# Shaping an antibody interface on a Rhizobium winged helix regulator

A glutamate at the end of a helix, the first of three in a row, marks this site on a winged helix-turn-helix transcriptional regulator from Rhizobium. The binder is an antibody Fv, with VH and VL each numbered sequentially.

Target sequence, possibly one domain of the protein: MGAEQQEKLMRDQASLLAMMANPARLTILRLLLEEERSVGQLATQVGLSENATSMHLAKLRRGRVVTTNRKAQNIFYAAKSINVVVILNALDAISHNF

Starting design: VH: QVQLVQSGAEVKKPGSSVKVSCKASGYSITTYRIHWVRQAPGQGLEWIGYIDLRVGTTEYNQKFKDKATITADESTNTAYMELSSLRSEDTAVYYCARSLNPLQYWGQGTLVTVSS VL: DIQMTQSPSTLSASVGDRVTITCSASSSIDFLHWYQQKPGKAPKLLIYTNSVLQSGVPARFSGSGSGTEFTLTISSLQPDDFATYYCHQSDNGRSTFGQGTKVEVK

Structure prediction before any mutation:
Amino acid sequence: MGAEQQEKLMRDQASLLAMMANPARLTILRLLLEEERSVGQLATQVGLSENATSMHLAKLRRGRVVTTNRKAQNIFYAAKSINVVVILNALDAISHNF
Amino acid sequence: QVQLVQSGAEVKKPGSSVKVSCKASGYSITTYRIHWVRQAPGQGLEWIGYIDLRVGTTEYNQKFKDKATITADESTNTAYMELSSLRSEDTAVYYCARSLNPLQYWGQGTLVTVSS
Amino acid sequence: DIQMTQSPSTLSASVGDRVTITCSASSSIDFLHWYQQKPGKAPKLLIYTNSVLQSGVPARFSGSGSGTEFTLTISSLQPDDFATYYCHQSDNGRSTFGQGTKVEVK
């Protein structure tokens, strides 16, 4: 019980951190925590192609930290993960150490 | 440390305008939204609007749409809010605050007093 | 816009009391935040994303709830806790605050 649950916890936490470990994905998450955005909006805002942005969003979606909502002819992404907010706030708190 | 420092108190006459500044330190204002919140004497908190330099947008509470103008200057890491056509009911403390989603860091507030 | 309603508006309590403040949203929200404000001071973030304590906030503060109903609890009120408390949400860029709950000396 304890050992198996602890190993799963470590894998889950490592997976979350690995999914966030990219400058573009960190930027995307900060934007999506404020407001839903389409891939076109994110690509412009991050300074990447729509293709590259879509690849990052796919990784974030597989990590279950972003969701999609269809509005008219566009798909909008949102970030609703409490864990992402807490991690980003922790990074902000130590930002002067970098 | 992340810090938001606002300009000093203002006493204004009806019909004039005022521009309140909010200087950020410890981070770049291009990475988070800066919100403005007012608090009239003895009253609660009222959201005015925000500026988001990352994406070049502003958003306003409908109540303040024709009253407030939010701007920023990246080179000085400073956000501004201008209030126009001041009336006595605009007397309040005005705060700036930074969000990721919660308003984690707040300025000290700027008292704007409108009296004849 | 999403309206936030706090209850009660004013609460008289003594040191050591368990204090509960509620916040209701007019429609479902994902993230609800709580702030403490003392006279002449800026608001201070206490709890964010429903239940996460901000760094430096004493463990006697806790938050709970989801959807439309949220609660701030102070397990044993201390003299430093007499203040006004606000709930807050920011959905798709539009922020709203509850009207506030003043916790005052009984």

That glutamate is target E34, and E35 and E36 follow in a loop. Another target helix offers hydrophobic I82, V85 and V86, with charged K80 just before it and D92 further along. All structures and binding effects here are calculated, and only experiments could confirm them. Each variant is built on the best design so far and compared with it.

## The rim and the hydrophobic helix

VH T31->H/VL S95->L is predicted to be advantageous. Neither position, in CDR-H1 and CDR-L3 respectively, holds a steady target contact before or after. Elsewhere, VL N92 gains packing on target E35, while VL Y48 loses it on target N89. Any benefit is presumably indirect, and the contacts do not explain it. Both substitutions are carried forward.

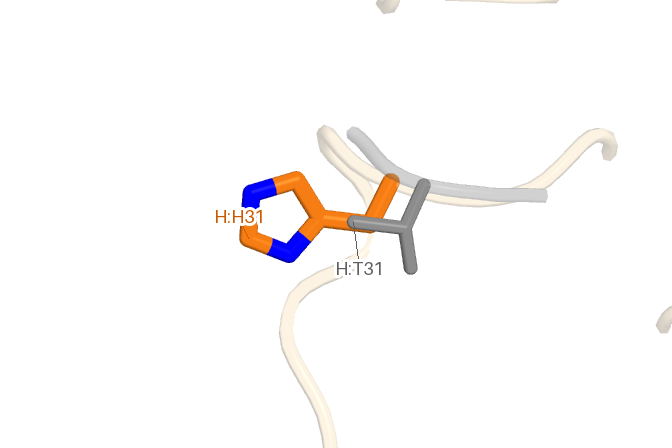
VH T31->H has no target residue near enough to draw; close-ups show old side chains gray, new ones orange and target residues blue. These views use one predicted model apiece and draw its polar contacts as dashes; the text follows the consensus of the predictions, so the two can differ.

VH N101->T/VL Y48->L is predicted to be tolerated, with essentially no change. In CDR-H3, threonine gives up the asparagine's hydrogen bond to the target L33 backbone. The framework leucine keeps the tyrosine's packing on target V85 and V86 and adds N89, suggesting that an aliphatic side chain can also cover this surface. Loss and gain may cancel, and the best design so far stands.

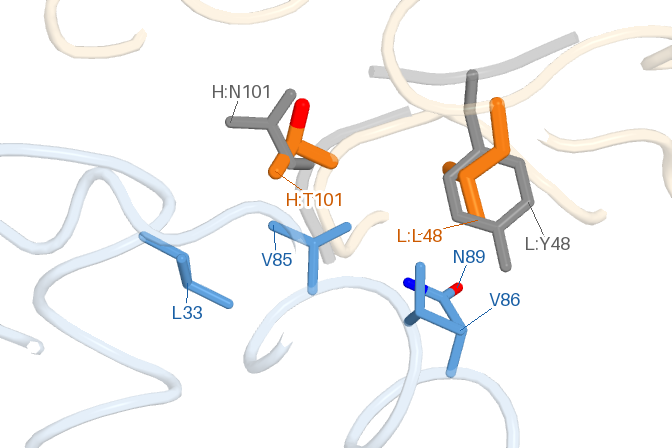
VL Y48->L and VH N101->T with target L33, V85, V86 and N89.

## The acidic turn and its neighbors

For VH R33->I/VL D30->T, the prediction is severely damaging. The CDR-H1 arginine lies against target E34 and pairs with E35, although it sits near the like-charged R37. The CDR-L1 aspartate pairs with target K80. Neutral replacements cannot form these salt bridges, a plausible cause, but the variant yields no reliable bound structure to inspect.

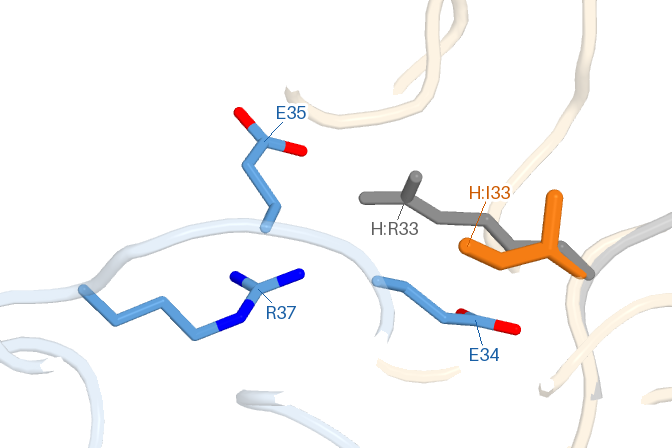
VH R33->I, overlaid on the earlier design's pose, with target E34, E35 and R37.

VH Y105->S/VL G93->D is predicted to be very damaging. The CDR-L3 glycine makes a backbone-to-backbone hydrogen bond with target E34. Aspartate loses it and brings negative charge near target E35, while neighboring VL N92 lets go of E35 and E36. Repulsion is a likely contributor, even with a new salt bridge from VL D91 to target K80. The CDR-H3 serine also loses the tyrosine's faint touch on target A93.

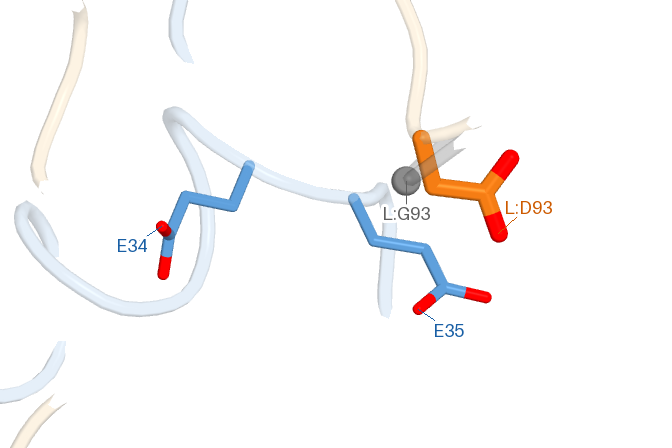
VL G93->D with target E34 and E35.

VH S99->P/VH Y105->S comes out as damaging in the prediction. Proline has no hydroxyl to continue the CDR-H3 serine's hydrogen bond to target E34, and it may constrain the loop. Position 105 again leaves target A93, and VH Y32 stops packing on target D92. Either substitution could be responsible.

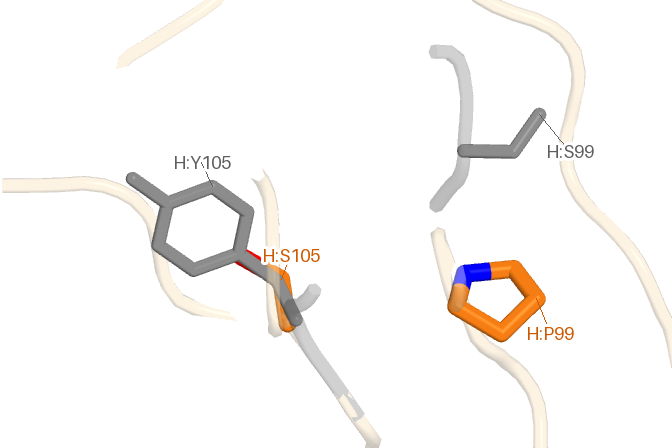
VH S99->P and VH Y105->S, with the old binder overlaid on the new pose and no target residue near enough to draw.

The pair VH D52->T/VH P102->V is predicted to be damaging. In CDR-H2, aspartate and threonine both only graze target R37, and the CDR-H3 valine loses the proline's slight contact with target N89. These small changes explain little. Altered loop shape may matter, since VL F31 also slips off target V85.

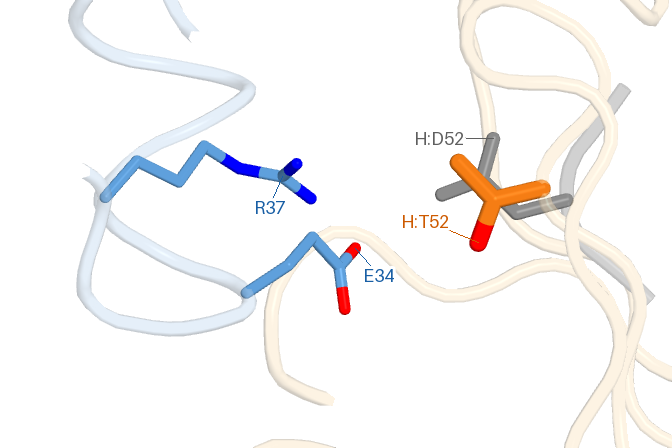
VH D52->T with target E34 and R37.

A damaging effect is predicted for VL F31->L/VL N92->I. The CDR-L1 phenylalanine spreads over target K80, S81, I82 and V85, whereas the smaller leucine reaches only K80. In CDR-L3, isoleucine loses the asparagine's packing on target E35 and its hydrogen bond to the E36 backbone. A broad ring and a polar amide seem better matched to these surfaces.

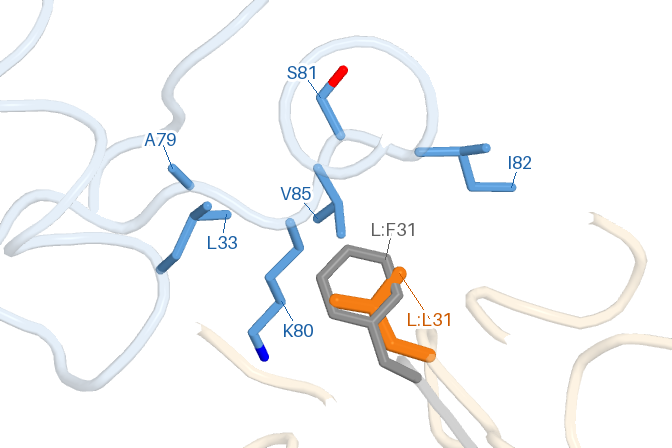
VL F31->L with target L33, A79, K80, S81, I82 and V85.

## The VH face

VH Y50->L/VH P102->E is predicted to be highly damaging. Leucine lacks the hydroxyl with which the CDR-H2 tyrosine bonds to target E35, and glutamate puts a charge where proline skims target N89. No dependable complex emerges, so these explanations remain guesses.

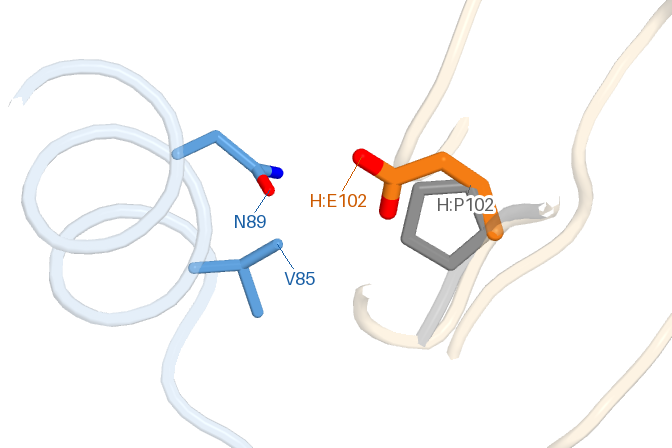
VH P102->E, overlaid on the earlier design's pose, with target V85 and N89.

With VH Y50->A/VH R98->T, the predicted effect is strongly damaging. Alanine drops the hydrogen bond to target E35, and threonine drops the CDR-H3 arginine's salt bridge to target D92. VH R33 also loses its packing on target E34, and VH S99 its hydrogen bond there. The polar network around these acids appears to be interdependent.

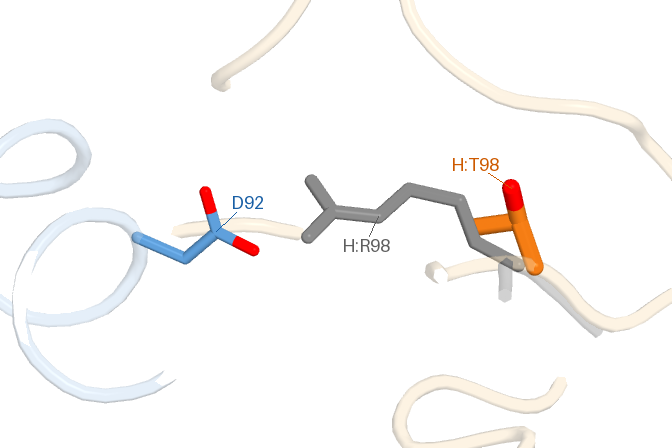
VH R98->T with target D92.

VH I34->L/VH R54->F is predicted to be advantageous. The CDR-H2 arginine rests on target L31 but lies close to positively charged R37. Phenylalanine removes that like-charge pairing and covers both target T27 and L31, a plausible source of the gain. Position 34 in CDR-H1 makes no steady contact either way, though it could adjust its loop: VH H31 gains a backbone hydrogen bond to target R30, and VH Y32 now packs on R30. Both substitutions join the best design so far.

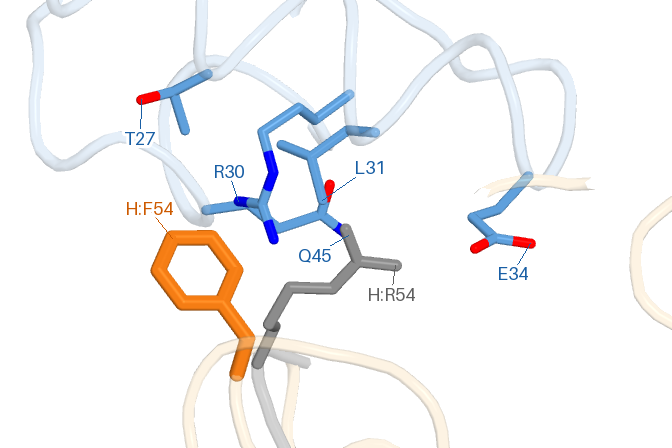
VH R54->F with target T27, R30, L31, E34 and Q45.

The prediction for VH Y32->W/VH L100->N is severely damaging. The CDR-H1 tyrosine packs on target R30 and D92 and hydrogen-bonds to D92, while tryptophan keeps only the bond. In CDR-H3, asparagine abandons the leucine's packing on target R30 and merely brushes E34 and N89. Nonpolar cover of this arginine's long side chain may be what is missing.

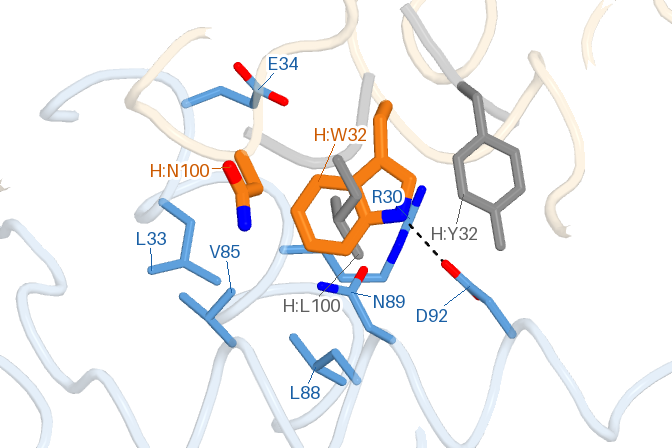
VH Y32->W and VH L100->N with target R30, L33, E34, V85, L88, N89 and D92.

## Along the helix from K80 to D92

VL D30->G/VL V52->L is predicted to be damaging. Glycine forfeits the salt bridge to target K80 and hardly reaches it. In CDR-L2, leucine trades the valine's contact with target V86 for one with I82. Because that exchange keeps a hydrophobic contact, the missing charge pair is the likelier cause.

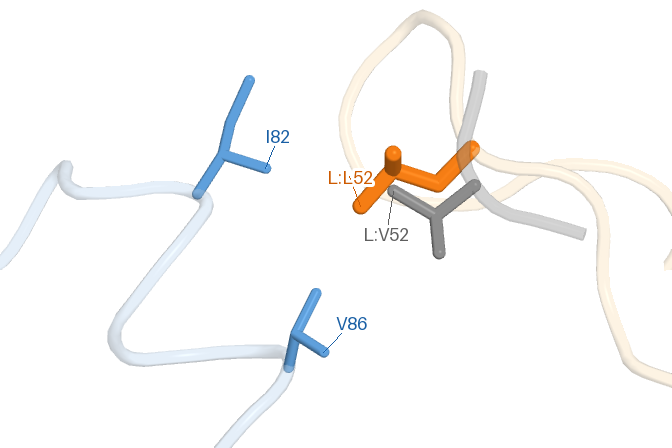
VL V52->L with target I82 and V86.

VH Y32->K/VL V52->F is very damaging by prediction. Lysine forms a salt bridge with target D92 but brings positive charge near target R30, and VH R98 loses its own bridge to D92. The VL phenylalanine covers both target I82 and V86. A neutral residue may fit better between the target's opposite charges, since the new salt bridge seems only to displace an existing one.

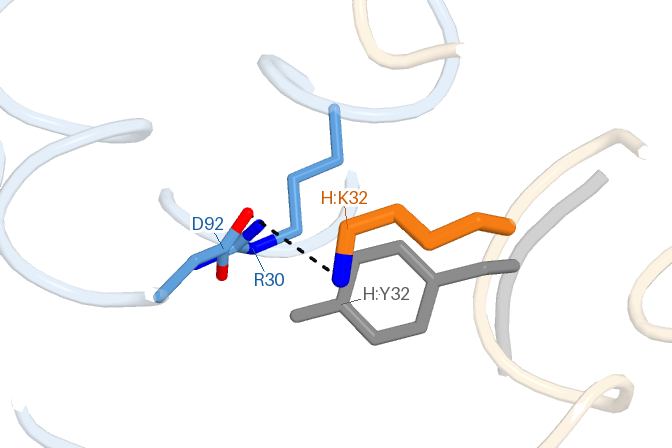
VH Y32->K with target R30 and D92.

For VH Y32->N/VL Y48->E, a strongly damaging effect is predicted. Asparagine removes the ring that lies on target R30 and D92, and glutamate introduces charge at the position facing target V85 and V86. Both could cost packing, but the model finds no trustworthy binding arrangement, so the new contacts are unknown.

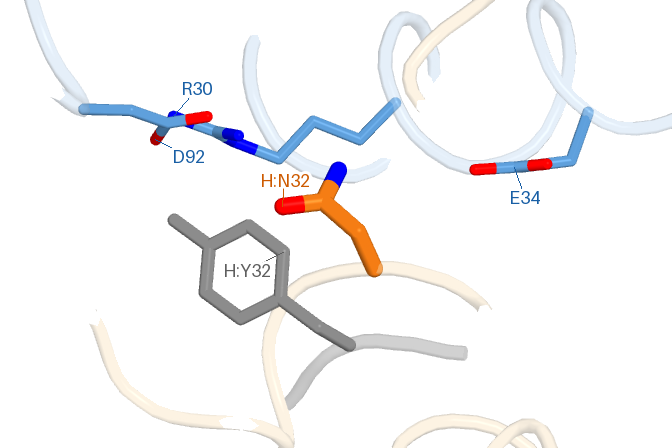
VH Y32->N with target R30, E34 and D92.

VH P102->V/VL V52->M is predicted to be damaging. Valine, like proline, only skims target N89. Methionine keeps target V86 and adds I82, while VL N92 loses its packing on target E35. The contacts give no clear reason for the decline, though losing proline's rigidity might unsettle CDR-H3.

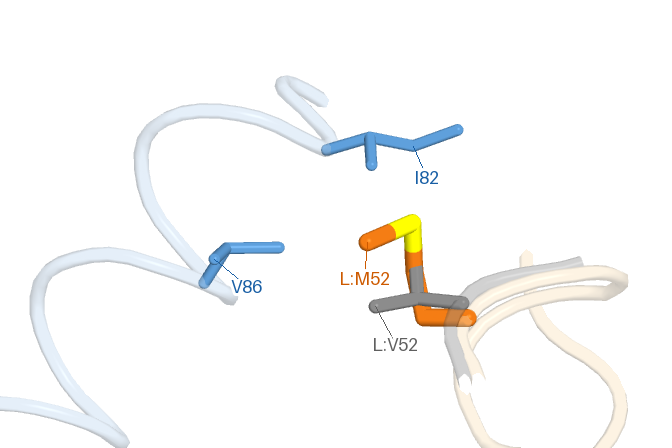
VL V52->M with target I82 and V86.

The combination VH Y50->W/VL Y48->N is predicted to be highly damaging. Tryptophan replaces the hydrogen bond to target E35 with a glancing contact. Asparagine leaves target V86 and scarcely meets V85, so it seems too small and polar for the surface that tyrosine and leucine both cover. VH H31 and Y32 also lose their hold on target R30, and VH R98 its bridge to target D92.

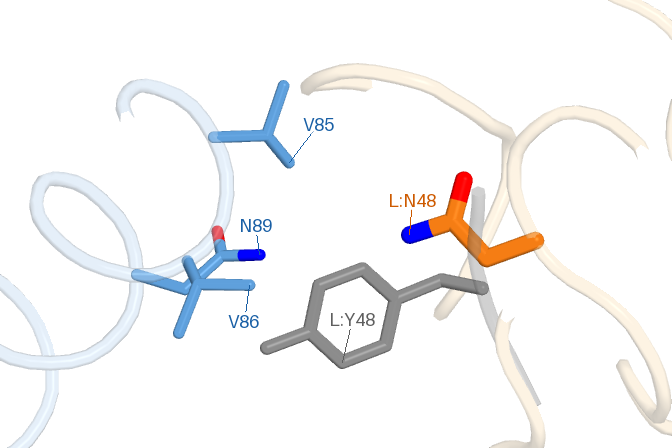
VL Y48->N with target V85, V86 and N89.

## The whole interface

The best design overall carries VH T31->H/VH I34->L/VH R54->F/VL S95->L. Its interface is modelled with confidence, and it is predicted to be strongly advantageous relative to the start.

Final design: VH: QVQLVQSGAEVKKPGSSVKVSCKASGYSITHYRLHWVRQAPGQGLEWIGYIDLFVGTTEYNQKFKDKATITADESTNTAYMELSSLRSEDTAVYYCARSLNPLQYWGQGTLVTVSS VL: DIQMTQSPSTLSASVGDRVTITCSASSSIDFLHWYQQKPGKAPKLLIYTNSVLQSGVPARFSGSGSGTEFTLTISSLQPDDFATYYCHQSDNGRLTFGQGTKVEVK

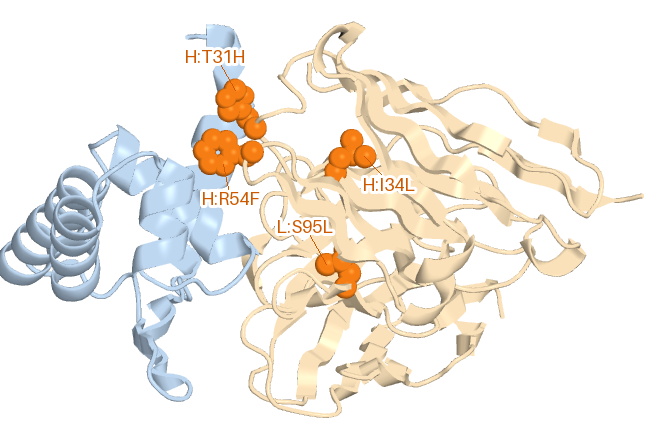
The final complex, with the target pale blue, the binder pale orange and side chains that differ from the start as orange spheres.

Since substitutions come in pairs, preferences at single positions are inferences. Around target E34 to E36, the predictions favor positive charge and hydrogen bond donors: arginine at VH 33, tyrosine at VH 50, serine at VH 99 and asparagine at VL 92, with glycine at VL 93. They also favor salt bridges from VH R98 to target D92 and from VL D30 to target K80.

For packing, they favor tyrosine at VH 32 and leucine at VH 100 against target R30, and phenylalanine at VH 54 over target T27 and L31. The hydrophobic helix suits phenylalanine at VL 31 and tyrosine or leucine at VL 48, while nothing larger than valine shows a benefit at VL 52.

The predictions argue against negative charge beside target E35, extra positive charge near target R30 or R37, polar replacements facing target V85 and V86, and giving up the proline at VH 102.